Student: The target is a putative 4-hydroxy-4-methyl-2-oxoglutarate aldolase from Alphaproteobacteria: MQNNDDIVEELSKLNSSIIHDALRSEGFSDQTLPPEIRPLKYEKVLAGKIWTLSGELNEKAEVHDTLLSWTEFLSNAEPNSIVVCQPNNHSIALMGELSAETLKKRNIIGYIADGGCRDVTRIKNEIKFPVYCRFNTPKDIAGKWLTKSMGKKICIENTPIDTGDYLIADEDGIVIIPKNIVRKIINKAKNDLNSEDKMRIAILNGENPKKAYLKYKKF

The starting minibinder is: GVEDLFDKYNLTEKERKLFKKIKRQFENALKMLEREGDGDEEENLEFLVQMLISAFRNYYASDRVLKAFVEYLRQNGFDELAERFLKRL

A model of the two together, with the target as the first chain:
Amino acid sequence: MQNNDDIVEELSKLNSSIIHDALRSEGFSDQTLPPEIRPLKYEKVLAGKIWTLSGELNEKAEVHDTLLSWTEFLSNAEPNSIVVCQPNNHSIALMGELSAETLKKRNIIGYIADGGCRDVTRIKNEIKFPVYCRFNTPKDIAGKWLTKSMGKKICIENTPIDTGDYLIADEDGIVIIPKNIVRKIINKAKNDLNSEDKMRIAILNGENPKKAYLKYKKF
Amino acid sequence: GVEDLFDKYNLTEKERKLFKKIKRQFENALKMLEREGDGDEEENLEFLVQMLISAFRNYYASDRVLKAFVEYLRQNGFDELAERFLKRL
Repeated sequence: MQNNDDIVEELSKLNSSIIHDALRSEGFSDQTLPPEIRPLKYEKVLAGKIWTLSGELNEKAEVHDTLLSWTEFLSNAEPNSIVVCQPNNHSIALMGELSAETLKKRNIIGYIADGGCRDVTRIKNEIKFPVYCRFNTPKDIAGKWLTKSMGKKICIENTPIDTGDYLIADEDGIVIIPKNIVRKIINKAKNDLNSEDKMRIAILNGENPKKAYLKYKKF
Repeated sequence: GVEDLFDKYNLTEKERKLFKKIKRQFENALKMLEREGDGDEEENLEFLVQMLISAFRNYYASDRVLKAFVEYLRQNGFDELAERFLKRL
């Protein structure tokens, strides 16, 4: 009845702002990722269950070591999830066109990195795989970076994230929803959206904004 | 408190703000671990190490901020975390 597909479908009909407000009302004020993490190209709401990746720069890594650990990630990422990467640097690309094609073929539905991306034109226009990142760079990972964890807890600035948490991302930003409260947050967001619709109808019918607010207690 | 550490390590105003920012991130990570309960101790420790690595590298934190934060960790009972963090950084 209340399965993961239902949750993701319900999130897809909402927006990041209403989910943020619901989380804040429940005491979760630090669930929005840094605003520098932007979509390569925005087309629609991205919502889904999170699978996490982390790694670090390593000057002693050889190219084979990097590519072995990177292809291990590509092999193990959970289908029907959104990968969220904590790369622990702001200098190299943690996504490129072959990786995007591979993830898309494996039914991964999006990729978010607190780091860079390359091959941006092909990813956004031809492959059309949803990617959010901090910046674009041609600098690769080979011989420079190794994975440290897959499917474990990560932290992007103020926001701790676990595999199995949910997210919603749109043009306003990316909001992380703890798995243990996701149903509660969705229910609250739906109620808040309904209240906003009543306020919207009142305003569009010409009611004074202050009067409408006093009546509906929502804006 | 942390004000004594700021004075001890001669942190500038910018460095003090960064320390407080990292401290908030660390506290949020701890709150998640407390909320979720009985996670594997080694995995939780690794998670906290990764959080600190990310913060110190991404913000280009100075050696003075690093020294102050390591002492903060030790003063608050996070000696093993401090040791692993320093080894990895």

Tutor: All structures and binding changes here are predicted by a computational model, not measured.

Student: What happens with Q25Y/F47Y?

Tutor: The binder's Gln25 rests against target Glu157 and Asn158, and its Phe47 against Lys153, Ile154 and Cys155. The pair ranks far worse than the start, with no reliable binding arrangement. Either tyrosine may crowd the interface, but their effects cannot be separated.

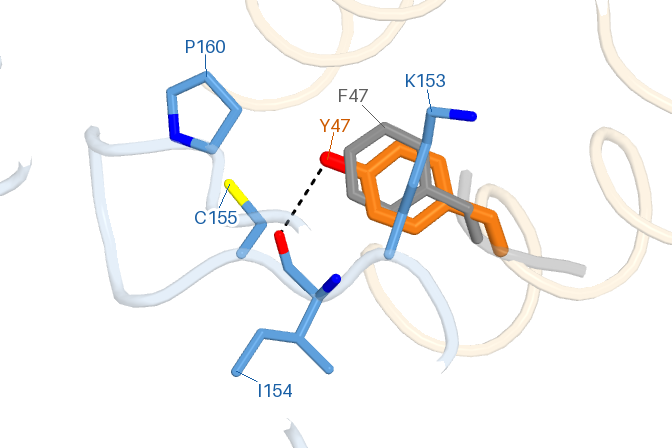
F47Y is shown near target Lys153, Ile154, Cys155 and Pro160, with the old side chain gray, the new one orange and target residues blue. In every panel, a dashed line is a polar contact in that particular model; the text counts only contacts that most of the models share.

Student: And R35V/I53P?

Tutor: Binder Arg35 lies against target Phe28, while Ile53 grazes target Glu56. These replacements are expected to hurt. Val35 touches Phe28 and Ile181, but Pro53 makes no lasting contact, and binder Glu36 loses its salt bridge to target Lys153. Proline may disturb helix 3, since it cannot donate a backbone hydrogen bond.

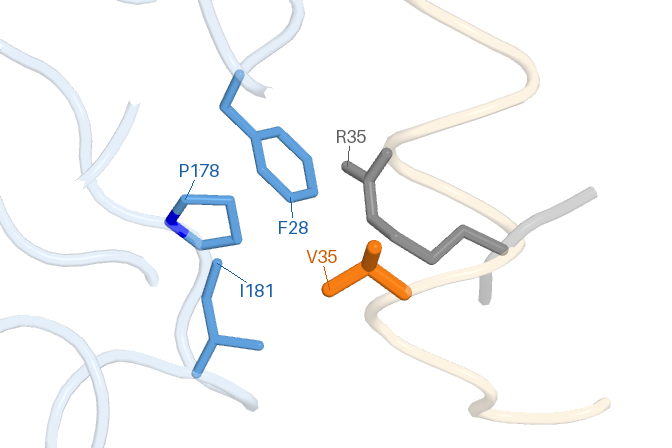
R35V is shown with target Phe28, Pro178 and Ile181.

Student: How does A29F/Q50E fare?

Tutor: Binder Ala29 just brushes target Pro160, and Gln50 hydrogen-bonds to target Ser54 and, through a backbone bond, Gln86. This is a much poorer predicted binder, with no dependable placement. Phenylalanine may not fit, or glutamate may miss the amide's hydrogen-bond donor.

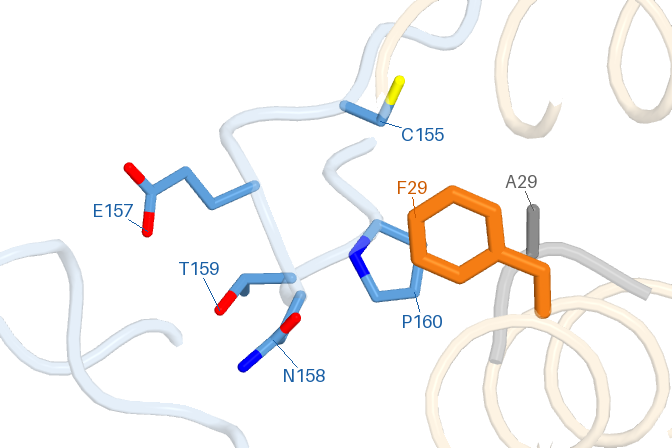
A29F appears beside target Cys155, Glu157, Asn158, Thr159 and Pro160.

Student: What about E36F/I53P?

Tutor: Binder Glu36 forms a salt bridge with target Lys153 but sits near the like-charged Asp162 and Asp165; Ile53 skims Glu56. The design scores far below the incumbent, still the starting sequence, and its docking is uncertain. Proline is again a suspect, as is aromatic bulk among charged groups.

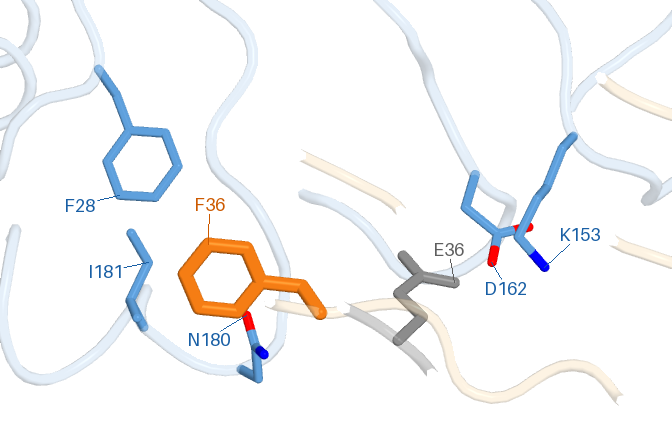
E36F is drawn with target Phe28, Lys153, Asp162, Asn180 and Ile181.

Student: What does M32V do?

Tutor: Met32, in the binder's helix 2, nestles against target Lys153, Pro160 and Ile161. Valine is expected to reduce affinity sharply, and no credible complex emerges. Its short, branched side chain probably fills this site poorly and is less comfortable in a helix.

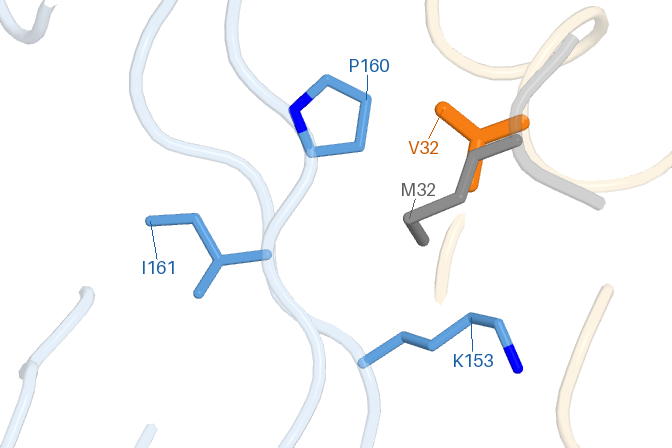
M32V is shown with target Lys153, Pro160 and Ile161.

Student: And F47H?

Tutor: Phe47, in the binder's helix 3, covers target Lys153, Ile154 and Cys155. Histidine ranks far worse, leaving the binding position unresolved. A smaller, polar ring seems a poor substitute on this patch.

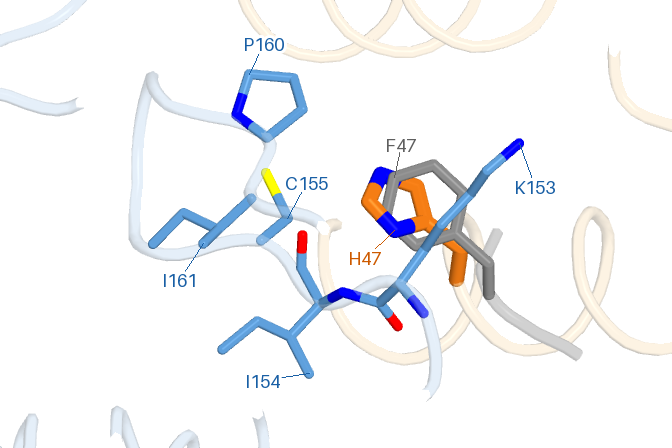
F47H appears with target Lys153, Ile154, Cys155, Pro160 and Ile161.

Student: What of M32F?

Tutor: This replaces the binder methionine touching target Lys153, Pro160 and Ile161. It is expected to help, and becomes the incumbent. Phe32 keeps those partners and reaches Asp162, while binder Glu36 now leans on Lys153 without a salt bridge. The broad ring plausibly covers the proline and the lysine's hydrocarbon stem more fully.

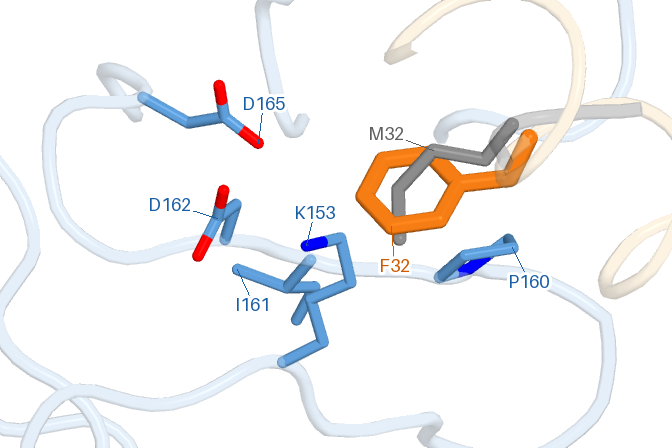
M32F is drawn beside target Lys153, Pro160, Ile161, Asp162 and Asp165.

Student: How about Q25K/F32K?

Tutor: Binder Gln25 touches target Glu157 and Asn158, and Phe32 spans Lys153 and Pro160 through Asp162. The design scores far below the incumbent, without a trustworthy docked structure. Lys32 would bring positive charge to a hydrophobic contact beside Lys153, though Lys25 may contribute too.

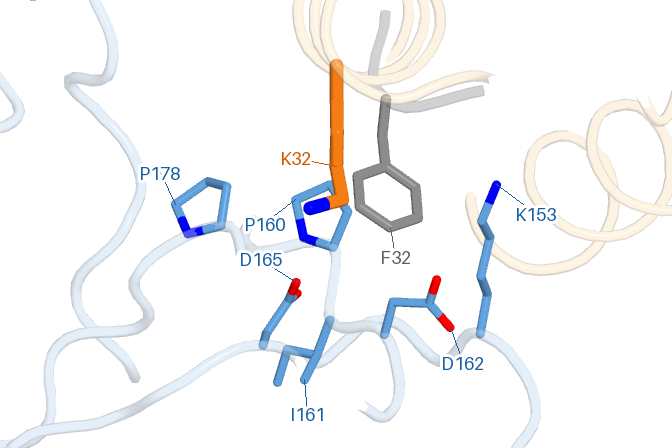
F32K is shown with target Lys153, Pro160, Ile161, Asp162, Asp165 and Pro178.

Student: What comes of R35F?

Tutor: The binder's Arg35 leans on target Phe28. Phenylalanine ranks about level, so the incumbent stays. The ring also touches Pro178 and Asn180, yet these extra contacts bring no predicted gain, perhaps because they are peripheral.

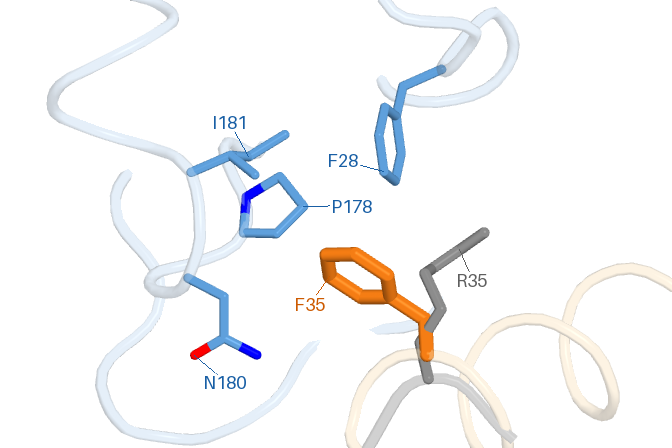
R35F appears with target Phe28, Pro178, Asn180 and Ile181.

Student: And S54G/L66K?

Tutor: The binder's Ser54 hydrogen-bonds to target Asn88; Leu66, in helix 4, has no regular target contact. The pair is expected to enhance affinity and is carried forward. Gly54 only brushes Asn88, and Lys66 stays off the interface. Binder Gln50 gains a hydrogen bond to target Ser149, and Arg57 one to the backbone of target Leu57, while binder Asn58 loses one to His90. Glycine may let helix 3 settle differently, but neither replacement is isolated.

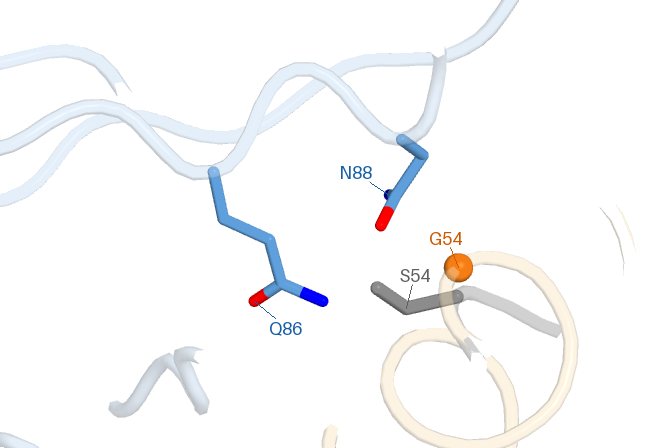
S54G is shown near target Gln86 and Asn88.

Student: What happens with T12S/R24K?

Tutor: Binder Thr12 sits in a loop off the interface, while Arg24 forms a salt bridge with target Asp30 and a hydrogen bond with Asn158. The design scores about even and is not kept. Ser12 makes no lasting contact, and Lys24 retains only the salt bridge, suggesting the hydrogen bond is dispensable.

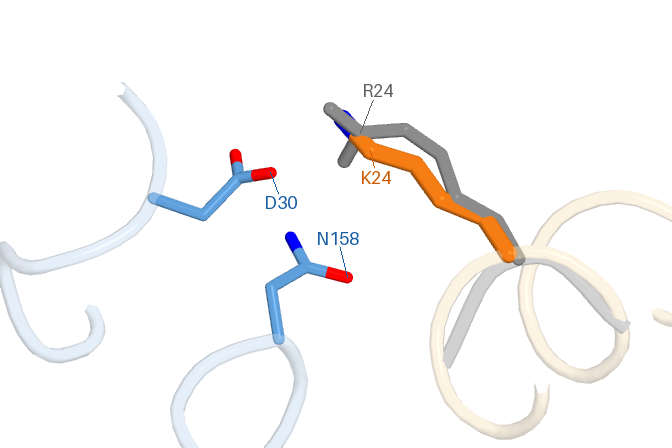
R24K is drawn with target Asp30 and Asn158.

Student: And E43D?

Tutor: Binder Glu43 lies against target Lys152 and forms a salt bridge with it. Predicted affinity is essentially unchanged, and the incumbent stands. Aspartate preserves both interactions, so the flexible lysine apparently accommodates either length of acid.

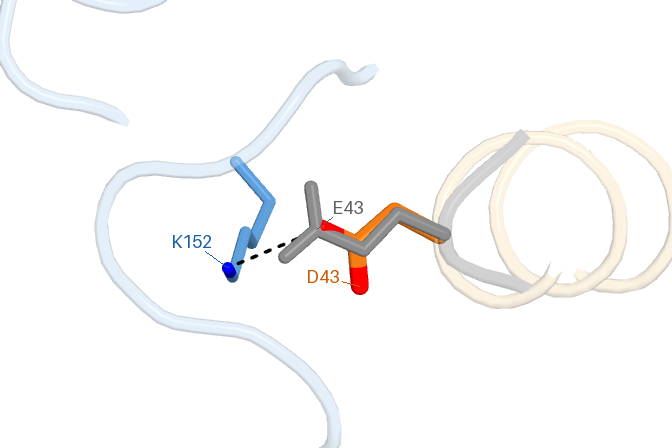
E43D appears beside target Lys152.

Student: How does Q25L/Q50K/R57K do?

Tutor: Binder Gln25 touches target Glu157 and Asn158, Gln50 bonds to target Ser54, Ser149 and Gln86, and Arg57 to the target's Leu57 backbone. The result is a far poorer predicted binder, with no convincing placement. Lysine's side chain cannot accept hydrogen bonds as glutamine's does, but any of the replacements could be responsible.

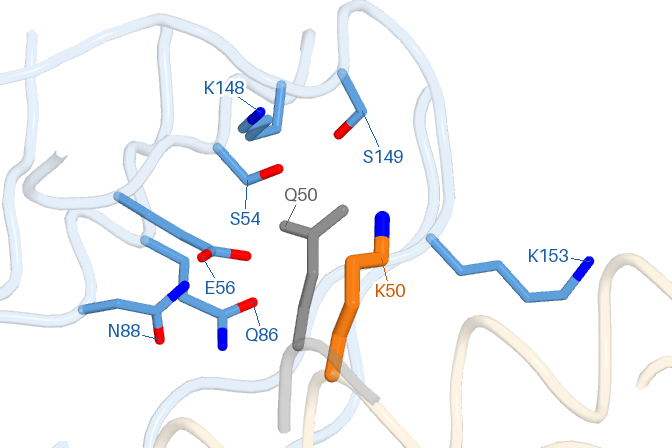
Q50K is shown with target Ser54, Glu56, Gln86, Asn88, Lys148, Ser149 and Lys153.

Student: What about F32A?

Tutor: Binder Phe32 covers target Lys153, Pro160, Ile161 and Asp162. Alanine ranks worse. It reaches only Pro160, and although binder Glu36 regains its Lys153 salt bridge, that apparently cannot offset the lost packing. Alanine still docks where valine did not, possibly because it suits a helix, though the surrounding sequences differ.

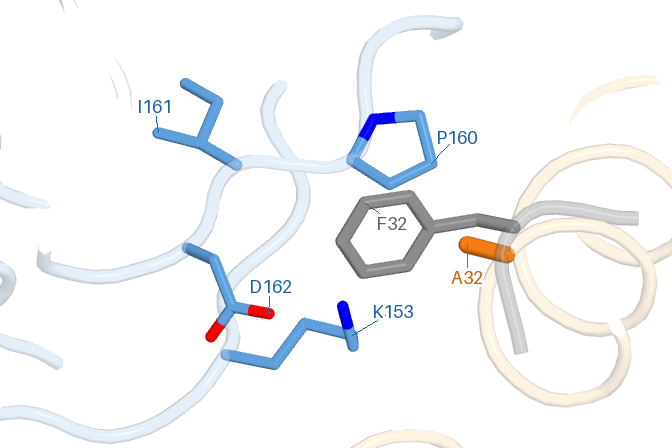
F32A is drawn with target Lys153, Pro160, Ile161 and Asp162.

Student: And E36S/M51A/K66L?

Tutor: Binder Glu36 touches target Lys153 near Asp162, Met51 touches Cys155, and Lys66 is off the interface. The design ranks much the same and is set aside. Ser36 grazes Lys153, Ala51 still meets Cys155, and Leu66 remains clear of the target. Neither methionine's length nor Lys66 looks essential, though opposing effects could cancel.

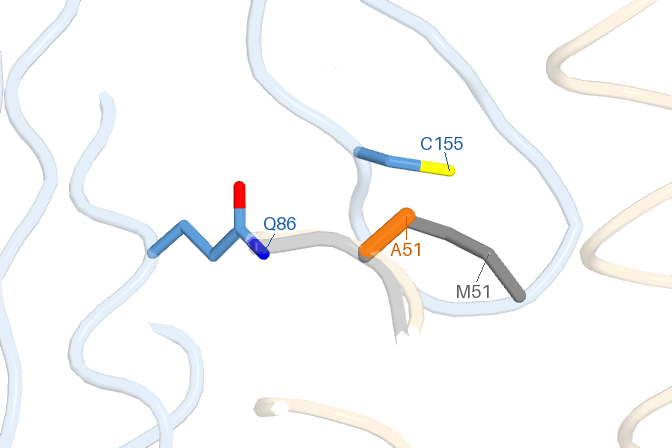
M51A appears near target Gln86 and Cys155.

Student: What does F6M/R24K/E36T give?

Tutor: Binder Phe6, in helix 1, has no lasting target contact. Arg24 bonds to target Asp30 and Asn158, and Glu36 touches Lys153 close to Asp162. This design scores above the incumbent and replaces it. Met6 stays off the interface, Lys24 keeps only the Asp30 salt bridge, and Thr36 touches Lys153 without a negative charge near Asp162. Relieving that repulsion may help, but the credit cannot be assigned.

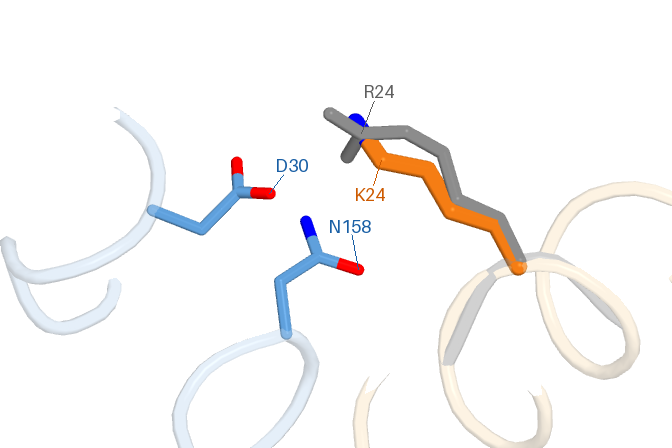
R24K is shown beside target Asp30 and Asn158.

Student: How about F32M/Y60G/R74K?

Tutor: Binder Phe32 rests on target Lys153 and Pro160 through Asp162, loop residue Tyr60 brushes target His90, and Arg74 makes no steady contact. The combination is expected to hurt. Met32 touches the same residues, Gly60 leaves His90, Lys74 stays clear, and binder Gln50 loses its bond to Ser149. This fits the earlier preference for phenylalanine, although glycine might also loosen the loop.

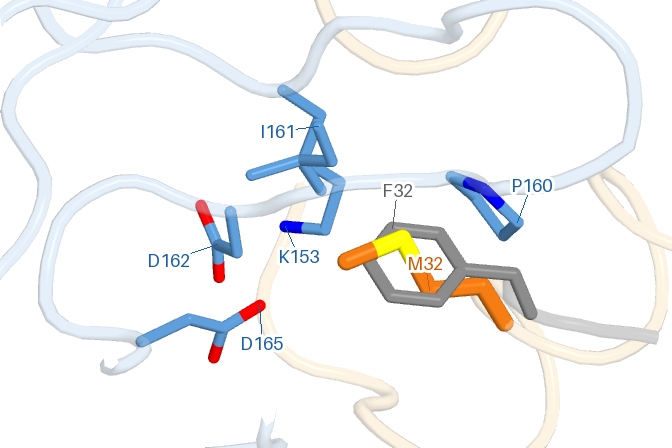
F32M is drawn with target Lys153, Pro160, Ile161, Asp162 and Asp165.

Student: And A29V/L33F/Q50N?

Tutor: Binder Ala29 skims target Pro160, Leu33 meets Lys153, and Gln50 bonds to target Ser54, Ser149 and Gln86. The design ranks far worse, and no reliable complex is predicted. Added bulk may crowd helix 2 against the target, or asparagine may fall short of glutamine's partners.

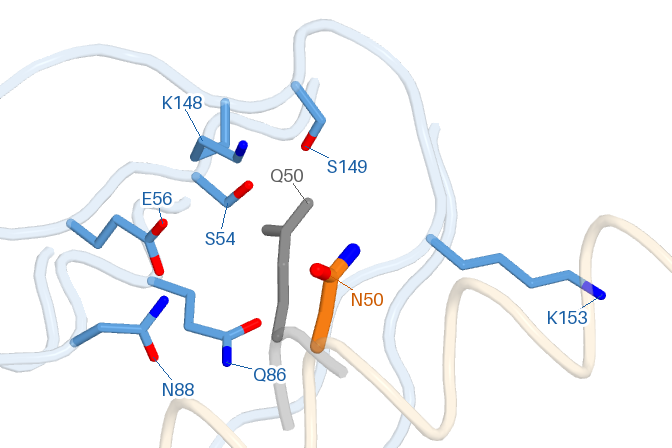
Q50N appears with target Ser54, Glu56, Gln86, Asn88, Lys148, Ser149 and Lys153.

Student: Which design is best overall?

Tutor: The one carrying F6M/R24K/M32F/E36T/S54G/L66K. It ranks far better than the start and has a confidently predicted interface: GVEDLMDKYNLTEKERKLFKKIKKQFENALKFLERTGDGDEEENLEFLVQMLIGAFRNYYASDRVKKAFVEYLRQNGFDELAERFLKRL

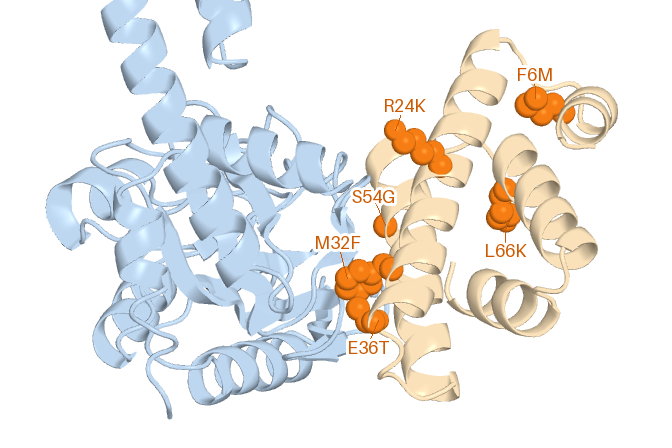
The whole final complex is shown, target pale blue and binder pale orange, with side chains that differ from the start as orange spheres.

Student: What does this target want from a binder?

Tutor: The predictions favor large hydrophobic side chains from helices 2 and 3 around target Lys153, Cys155 and Pro160. The clearest evidence is at binder position 32, where phenylalanine beats methionine and smaller residues hurt, and at 47, where phenylalanine far outranks histidine.

Around that core, they favor keeping binder Gln50 for hydrogen bonding, Gln25 beside target Glu157 and Asn158, and a small residue at 29, although these were changed only in combinations. Position 24 takes either arginine or lysine opposite target Asp30, and 43 either acid opposite Lys152. Position 35 tolerates an aromatic ring, while glycine at 54 and threonine at 36 each belong to an improved combination.

They argue against shrinking position 32 or making 47 polar and, less conclusively, against charge at 32 or 50 and proline within helix 3.